Interviewer: The target is a bacterial metapyrocatechase: MTHPTHSAVNVSKVGYVGFETPDLDRLVDYYTNVLDFVLVERSADQAYLTTTFDHHSVVLERAETKRARSFVGYQIEEDLDSAERRLRDSGYEVRRRSDIAPSTPDVLIVAEPMSGTPLHLYDAQSGTGATGYTPLRPTKLGHVAAFTPDLKRQQSFYQDLLGFKWSDTVADFFVFLRCNTDHHAANFMASTKYSGMHHVAYETRDLDHLQSLLDHLASRDTRLEWGPGRHGPGHNVFTYHRDPDGNNIELFTQLDQMADEALGYFEPRPWHQDFPQRPKTWEADIAAINSWGGPIVPQQLDH

The starting design is a 73-residue minibinder: GETRSTFIYIHDFDSFEELREFLKSEFPDVRDKDDVYVLIANSRTRLHDDDTFNEAKNFFGEDEEIQIVIVLP

Structure prediction before any mutation:
């Protein structure tokens, strides 16, 4: 399927995710003491946490409601003035805010048309974050996955407006989109029942790092809901658990890389079966879901 | 746009301006306005002033070779 190569903007990474929480202290404690994120700034109602020297990878906001809401921040290649004009010329309402975080300059906000989720588009973050790597702290926010009532329309929005490229699809219900060398940064699952976020995924350097983090999770009474396993699309080793608010958290490693877009295939690994590995549609079988075996658990289908 | 890429030790430079002058010497077609990124876990993080440059120096060790990417228009 051919899509335009001229998007309104070009996302280069998923930079942050925002969560509303009824208990800010509890969720801050999870991120700092279970996932080893760095708490950069905190007030009575907000917390900014990071895995890198960027000011934030995660934003937590205290909310009085029981319903968790989220937003996603994407770094873009364009300056914000050019981006704002191109987004408006494409027919979207754009809000420009300078008050998203103390050390974040301007942010453009566009409502995702299928869900209304606020998408924060930013060109740079100012501020300090983590110093170096640790044995436990994930290396980055890797991707966000969400439900959509219209998979094709969702995919077209991300590709045509935001510059994402198609990496893989499972059957007719799960699409994987990339914005850099990672196999995916934004994923969408077709659903007529659910909307909003399905999971957020944090990367570890390798299997040793993942294993150490899993042992740490266990020492903090956090048990895996599903995994370890290996997904077919992107071939990442995955685990899923729930944070204290019930948000679905993936920890992963070994994600396929598209190092050269002109060649159009993912870098091979010794255990890959397909060469060259190009974007394709997978059947929804064990090879796509978990090539190490074991079916998707029911809790991962429900949200 | 097109990209240029190189590996550096970020602590060899005292400022973002010094890094940018080095990049212009390494790549004849790089200009002052071109976007400069560092790679962290294969994701690009923008360096655009002394503050972000110094934050990167605090993140990376003195013996750590890092990849810089420049995006041309």

How does it sit?

Designer: Binder strand 2 and helix 2 gather around the target's loop residue Phe53, while strand 3 hydrogen-bonds to target Lys13, Gln75 and Lys140. All structures and binding changes here come from a model's prediction and rating of each interface, not from measurement.

Interviewer: With that design as the reference, what does p.Tyr37Gln+p.Val38Arg do?

Designer: In binder strand 2, Tyr37 grazes target Gln75, Ile76 and Glu77, and Val38 rests on target Phe53. The candidate scores far below the reference, with no reliable placement. A charge against Phe53 may be costly, but either substitution could be responsible.

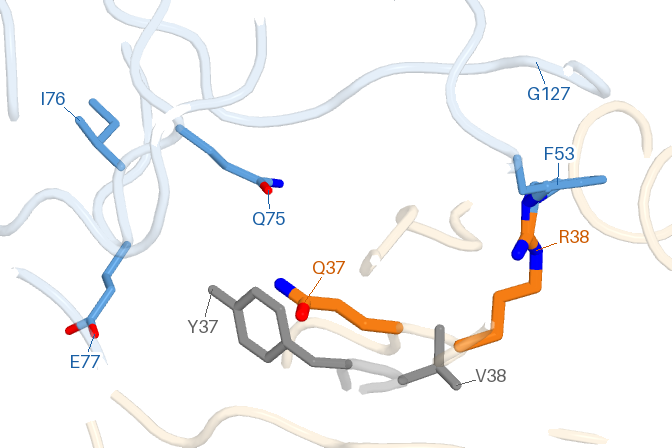
The p.Tyr37Gln+p.Val38Arg substitutions, with old side chains gray, new ones orange, and target residues including Phe53, Gln75 and Glu77 blue. Each close-up shows one of several predicted models, with close polar atoms joined by dashes; the discussion ignores those that don't recur across predictions.

Interviewer: And p.Tyr37Arg+p.Phe59Tyr?

Designer: Alongside Tyr37, this changes binder Phe59 in helix 2, which nestles against target Thr52, Phe53 and Ala130 through Tyr133. Predicted binding is greatly reduced. No convincing complex emerges, and this pair alone cannot separate the two effects.

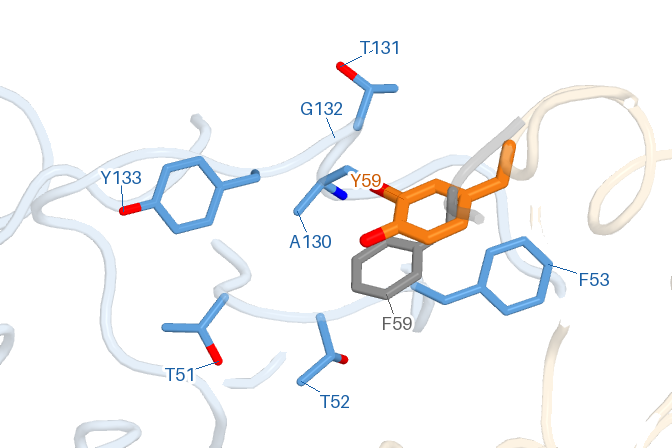
The p.Phe59Tyr substitution with target Thr52, Phe53 and Ala130 through Tyr133.

Interviewer: What about p.Asn42Gly?

Designer: Asn42, in a binder loop, hydrogen-bonds to target Gln257. The candidate badly underperforms the reference in silico, and its position is uncertain. Glycine removes the bonding side chain and probably loosens the turn into strand 3.

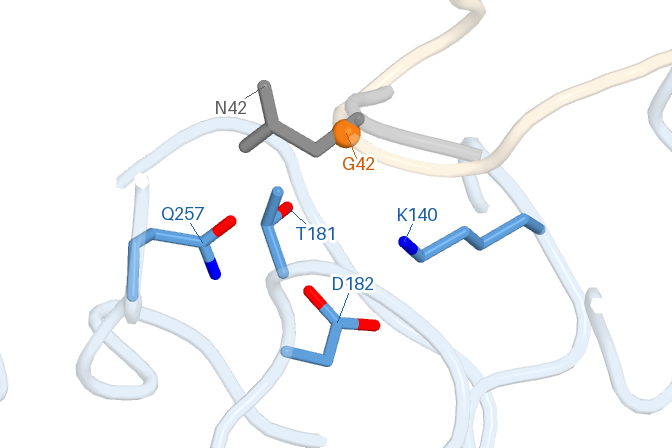
The p.Asn42Gly substitution with target Lys140, Asp182 and Gln257.

Interviewer: How does p.Ser43Asn+p.Ala56Thr fare?

Designer: Ser43, in binder strand 3, touches target Lys13 and hydrogen-bonds to target Lys140; Ala56, in binder helix 2, meets target Phe53. The pair scores far below the reference and has no dependable pose. Both side chains grow, so crowding at either site is plausible.

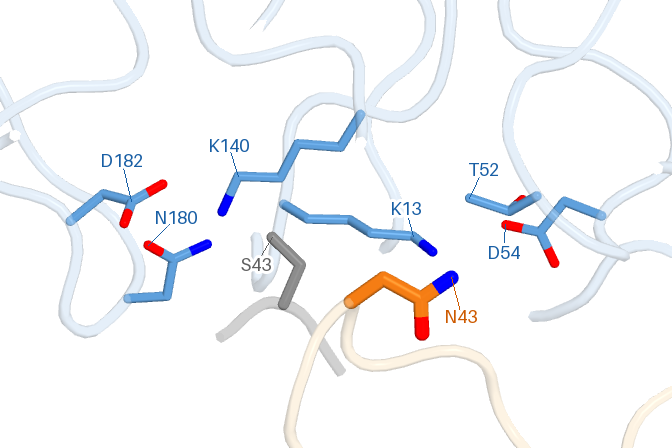
The p.Ser43Asn substitution, overlaid on the earlier design's pose, with target Lys13, Lys140 and Asn180.

Interviewer: What happens with p.Arg44Ser?

Designer: Binder Arg44, in strand 3, forms a salt bridge with target Glu77 and backbone hydrogen bonds to target Lys13 and Gln75. The candidate is predicted to bind much more weakly. Its contacts are unresolved, but serine cannot supply that salt bridge, which likely matters.

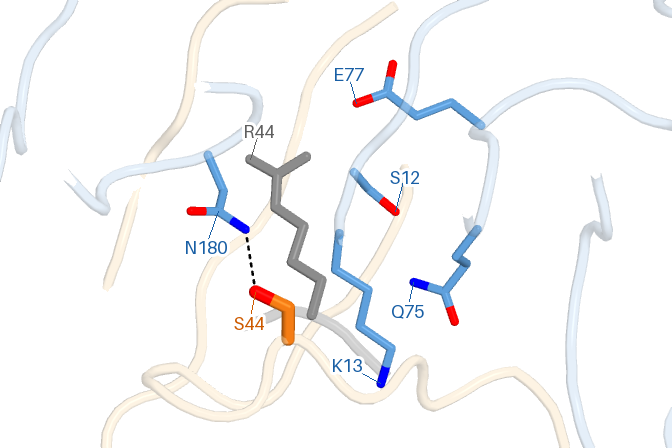
The p.Arg44Ser substitution with target Lys13, Gln75 and Glu77.

Interviewer: And p.Phe59Tyr by itself?

Designer: Besides its ring contacts, binder Phe59 shares a backbone hydrogen bond with target Gly132. Predicted binding is essentially unchanged, so the reference stays. Tyrosine keeps that bond and much of the packing, though it loses target Ala130 and Tyr133, and binder Ile40 loses target Thr52. Another aromatic ring seems acceptable, which points to p.Tyr37Arg, alone or in combination, as the earlier pair's problem.

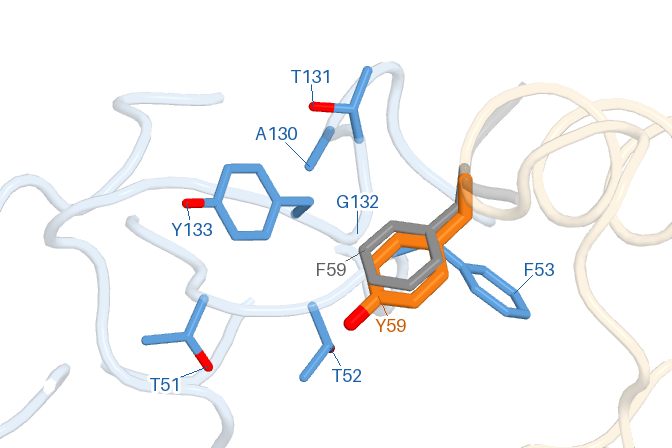
The p.Phe59Tyr substitution with target Thr52, Phe53, Thr131 and Gly132.

Interviewer: What does p.Glu64Val do?

Designer: Glu64, in a binder loop, only brushes target Tyr133. The candidate scores below the reference. Valine makes no lasting target contact, and so faint an original touch does not explain the drop.

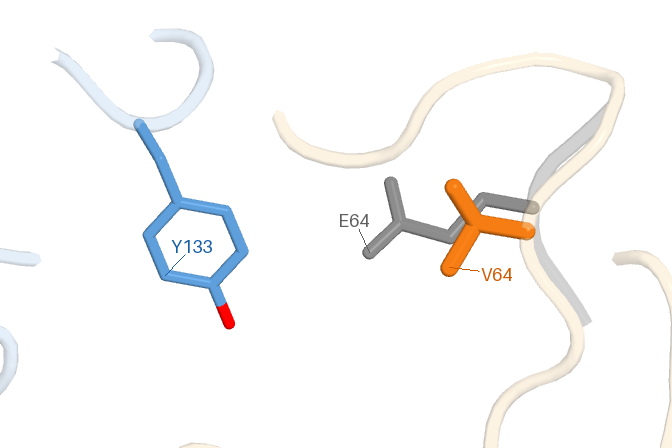
The p.Glu64Val substitution with target Tyr133.

Interviewer: How about p.Phe59Ile?

Designer: This replaces the binder ring lying between the target's Phe53 and Gly132 loops. Predicted binding is sharply reduced, and the model cannot place the binder reliably. Since tyrosine is tolerated, the site probably needs a flat ring, which branched isoleucine cannot mimic despite being hydrophobic.

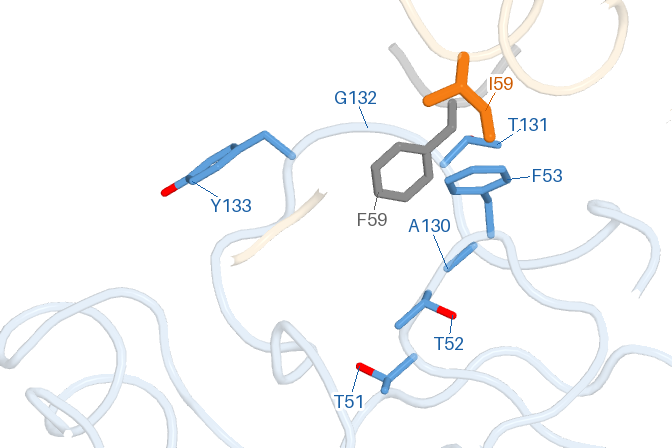
The p.Phe59Ile substitution with target Thr52, Phe53 and Gly132.

Interviewer: And p.Glu55Ala?

Designer: Glu55, in binder helix 2, lies against target Phe53, Gly127 and Thr128. The candidate scores far above the reference and replaces it. Alanine still touches Phe53 and Gly127. Binder His48 and Asp51 gain hydrogen bonds to the backbones of target Gln125 and Gly127, respectively, and binder Thr52 meets target Ser126. Removing a long, charged side chain apparently lets this region settle against the target loop.

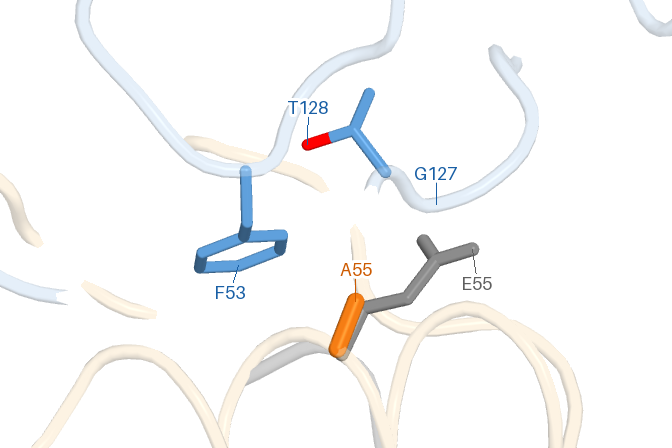
The p.Glu55Ala substitution with target Phe53, Gly127 and Thr128.

Interviewer: On that reference, what does p.Ala56Lys+p.Phe59Tyr do?

Designer: Binder Ala56 and Phe59 both contact target Phe53. This candidate is predicted to bind far more weakly, with no trustworthy pose. The tyrosine alone is neutral in the starting design, so suspicion falls on lysine, probably too long and charged for alanine's space.

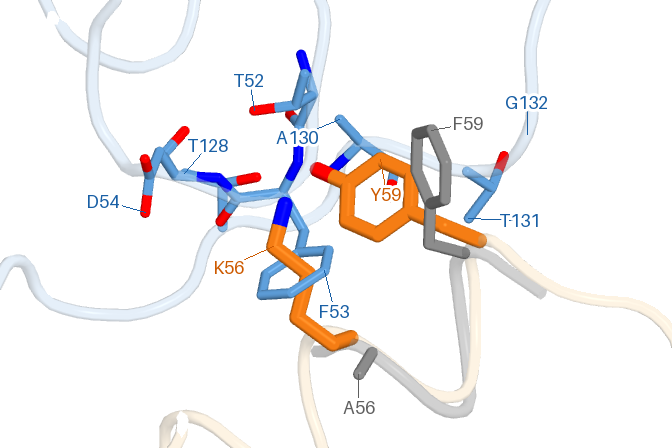
The p.Ala56Lys+p.Phe59Tyr substitutions, overlaid on the earlier design's pose, with target Phe53, Asp54 and Gly132.

Interviewer: What about p.Arg44Tyr+p.Phe59Asn?

Designer: Binder Arg44 pairs with target Glu77, while binder Phe59 sits against target Thr52, Phe53, Thr131 and Gly132. In silico, the candidate heavily underperforms the reference. No clear arrangement emerges; losing the charge, the ring at position 59, or both could explain it.

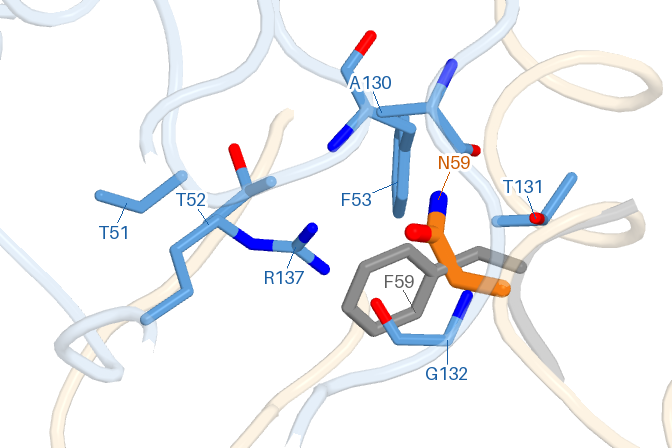
The p.Phe59Asn substitution, overlaid on the earlier design's pose, with target Thr52, Phe53 and Gly132.

Interviewer: How does p.Ile40Tyr+p.Ser43Asp fare?

Designer: Ile40, in binder strand 2, touches target Thr52 and Phe53, and binder Ser43 contacts target Lys13 and Lys140. Predicted binding is improved, making this the reference. Tyrosine additionally reaches target Thr139. Aspartate forms a salt bridge with target Lys140 and a hydrogen bond to target Asn180, despite the like-charged target Asp182 nearby. Binder Asn42 gains bonds to Asn180 and Asp182, while binder Arg44, Arg46 and Leu47 give up some interactions. An acid between lysines and a longer-reaching ring both plausibly help, but neither is isolated.

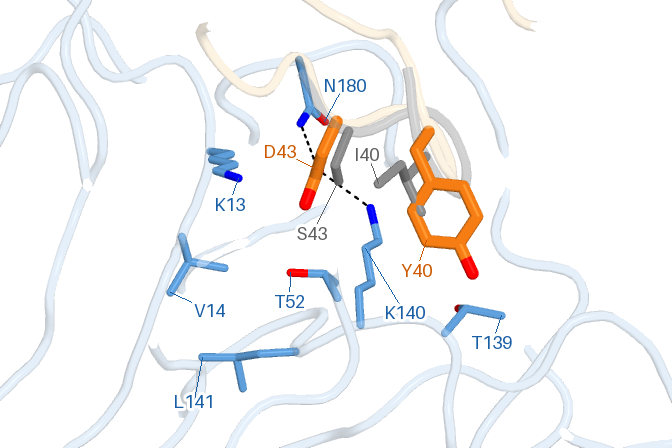
The p.Ile40Tyr+p.Ser43Asp substitutions with target Lys13, Thr52, Thr139, Lys140 and Asn180.

Interviewer: And p.Pro73Gln?

Designer: Pro73, at the binder's C-terminus, has no persistent target contact. The candidate scores about level with the reference and is not kept. Glutamine makes no lasting contact either, presumably why little changes.

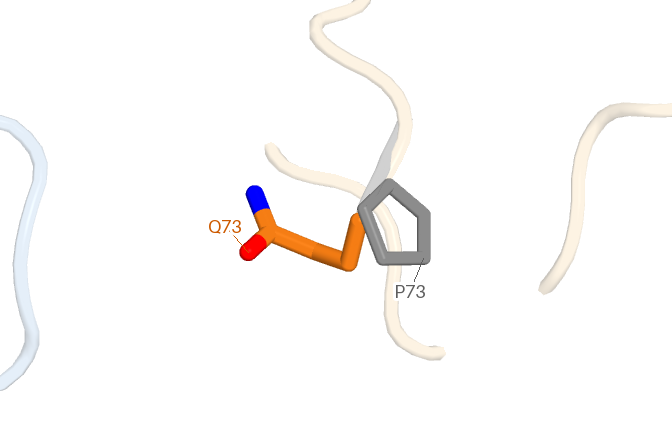
The p.Pro73Gln substitution, with no target residue near enough to draw.

Interviewer: What happens with p.Asp35Phe?

Designer: Asp35, in a binder loop, skims target Glu77. The candidate outperforms the reference in silico and is kept. Phenylalanine lies across target Glu77, Glu78, Asp79 and Asp123. Binder Tyr37 settles onto target Gln75, binder His48 bonds to target Gln125's backbone, and binder Arg46 trades some contacts for a salt bridge with target Asp123. The gain may come from removing a negative charge beside an acidic patch while adding packing surface.

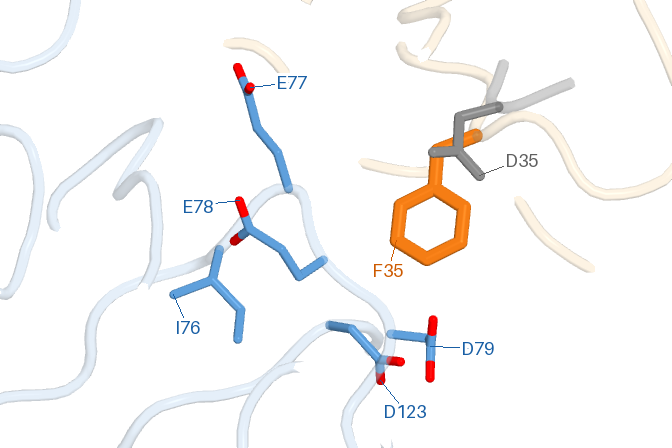
The p.Asp35Phe substitution with target Glu77, Glu78, Asp79 and Asp123.

Interviewer: Which candidate ranks highest overall?

Designer: The one carrying p.Asp35Phe+p.Ile40Tyr+p.Ser43Asp+p.Glu55Ala, which scores far above the start and has a confidently predicted interface: GETRSTFIYIHDFDSFEELREFLKSEFPDVRDKDFVYVLYANDRTRLHDDDTFNAAKNFFGEDEEIQIVIVLP

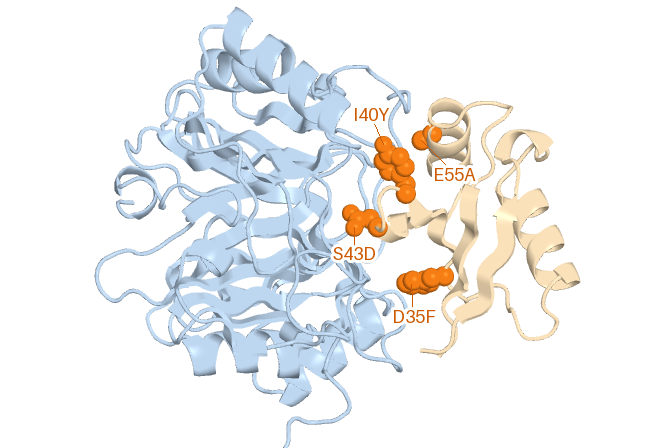
The whole final complex, with the target pale blue, the binder pale orange, and side chains differing from the start as orange spheres.

Interviewer: So what does this target want from a binder?

Designer: The predictions favor a nonpolar cradle for target Phe53, including binder Val38, a small Ala56 and an aromatic ring at 59, with alanine at 55 against the neighboring target loop. On the polar side, they favor binder Asn42 for hydrogen bonding and Arg44 opposite target Glu77. Binder Tyr40 and Asp43 are favored as a pair near target Thr139 and Lys140, as is binder Phe35 over the acidic patch.

They disfavor acids at binder positions 35 and 55, glycine at 42, serine at 44, isoleucine at 59 and, for unclear reasons, valine at 64. Replacing binder Tyr37 or enlarging Ala56 also looks risky, though that evidence comes only from paired substitutions.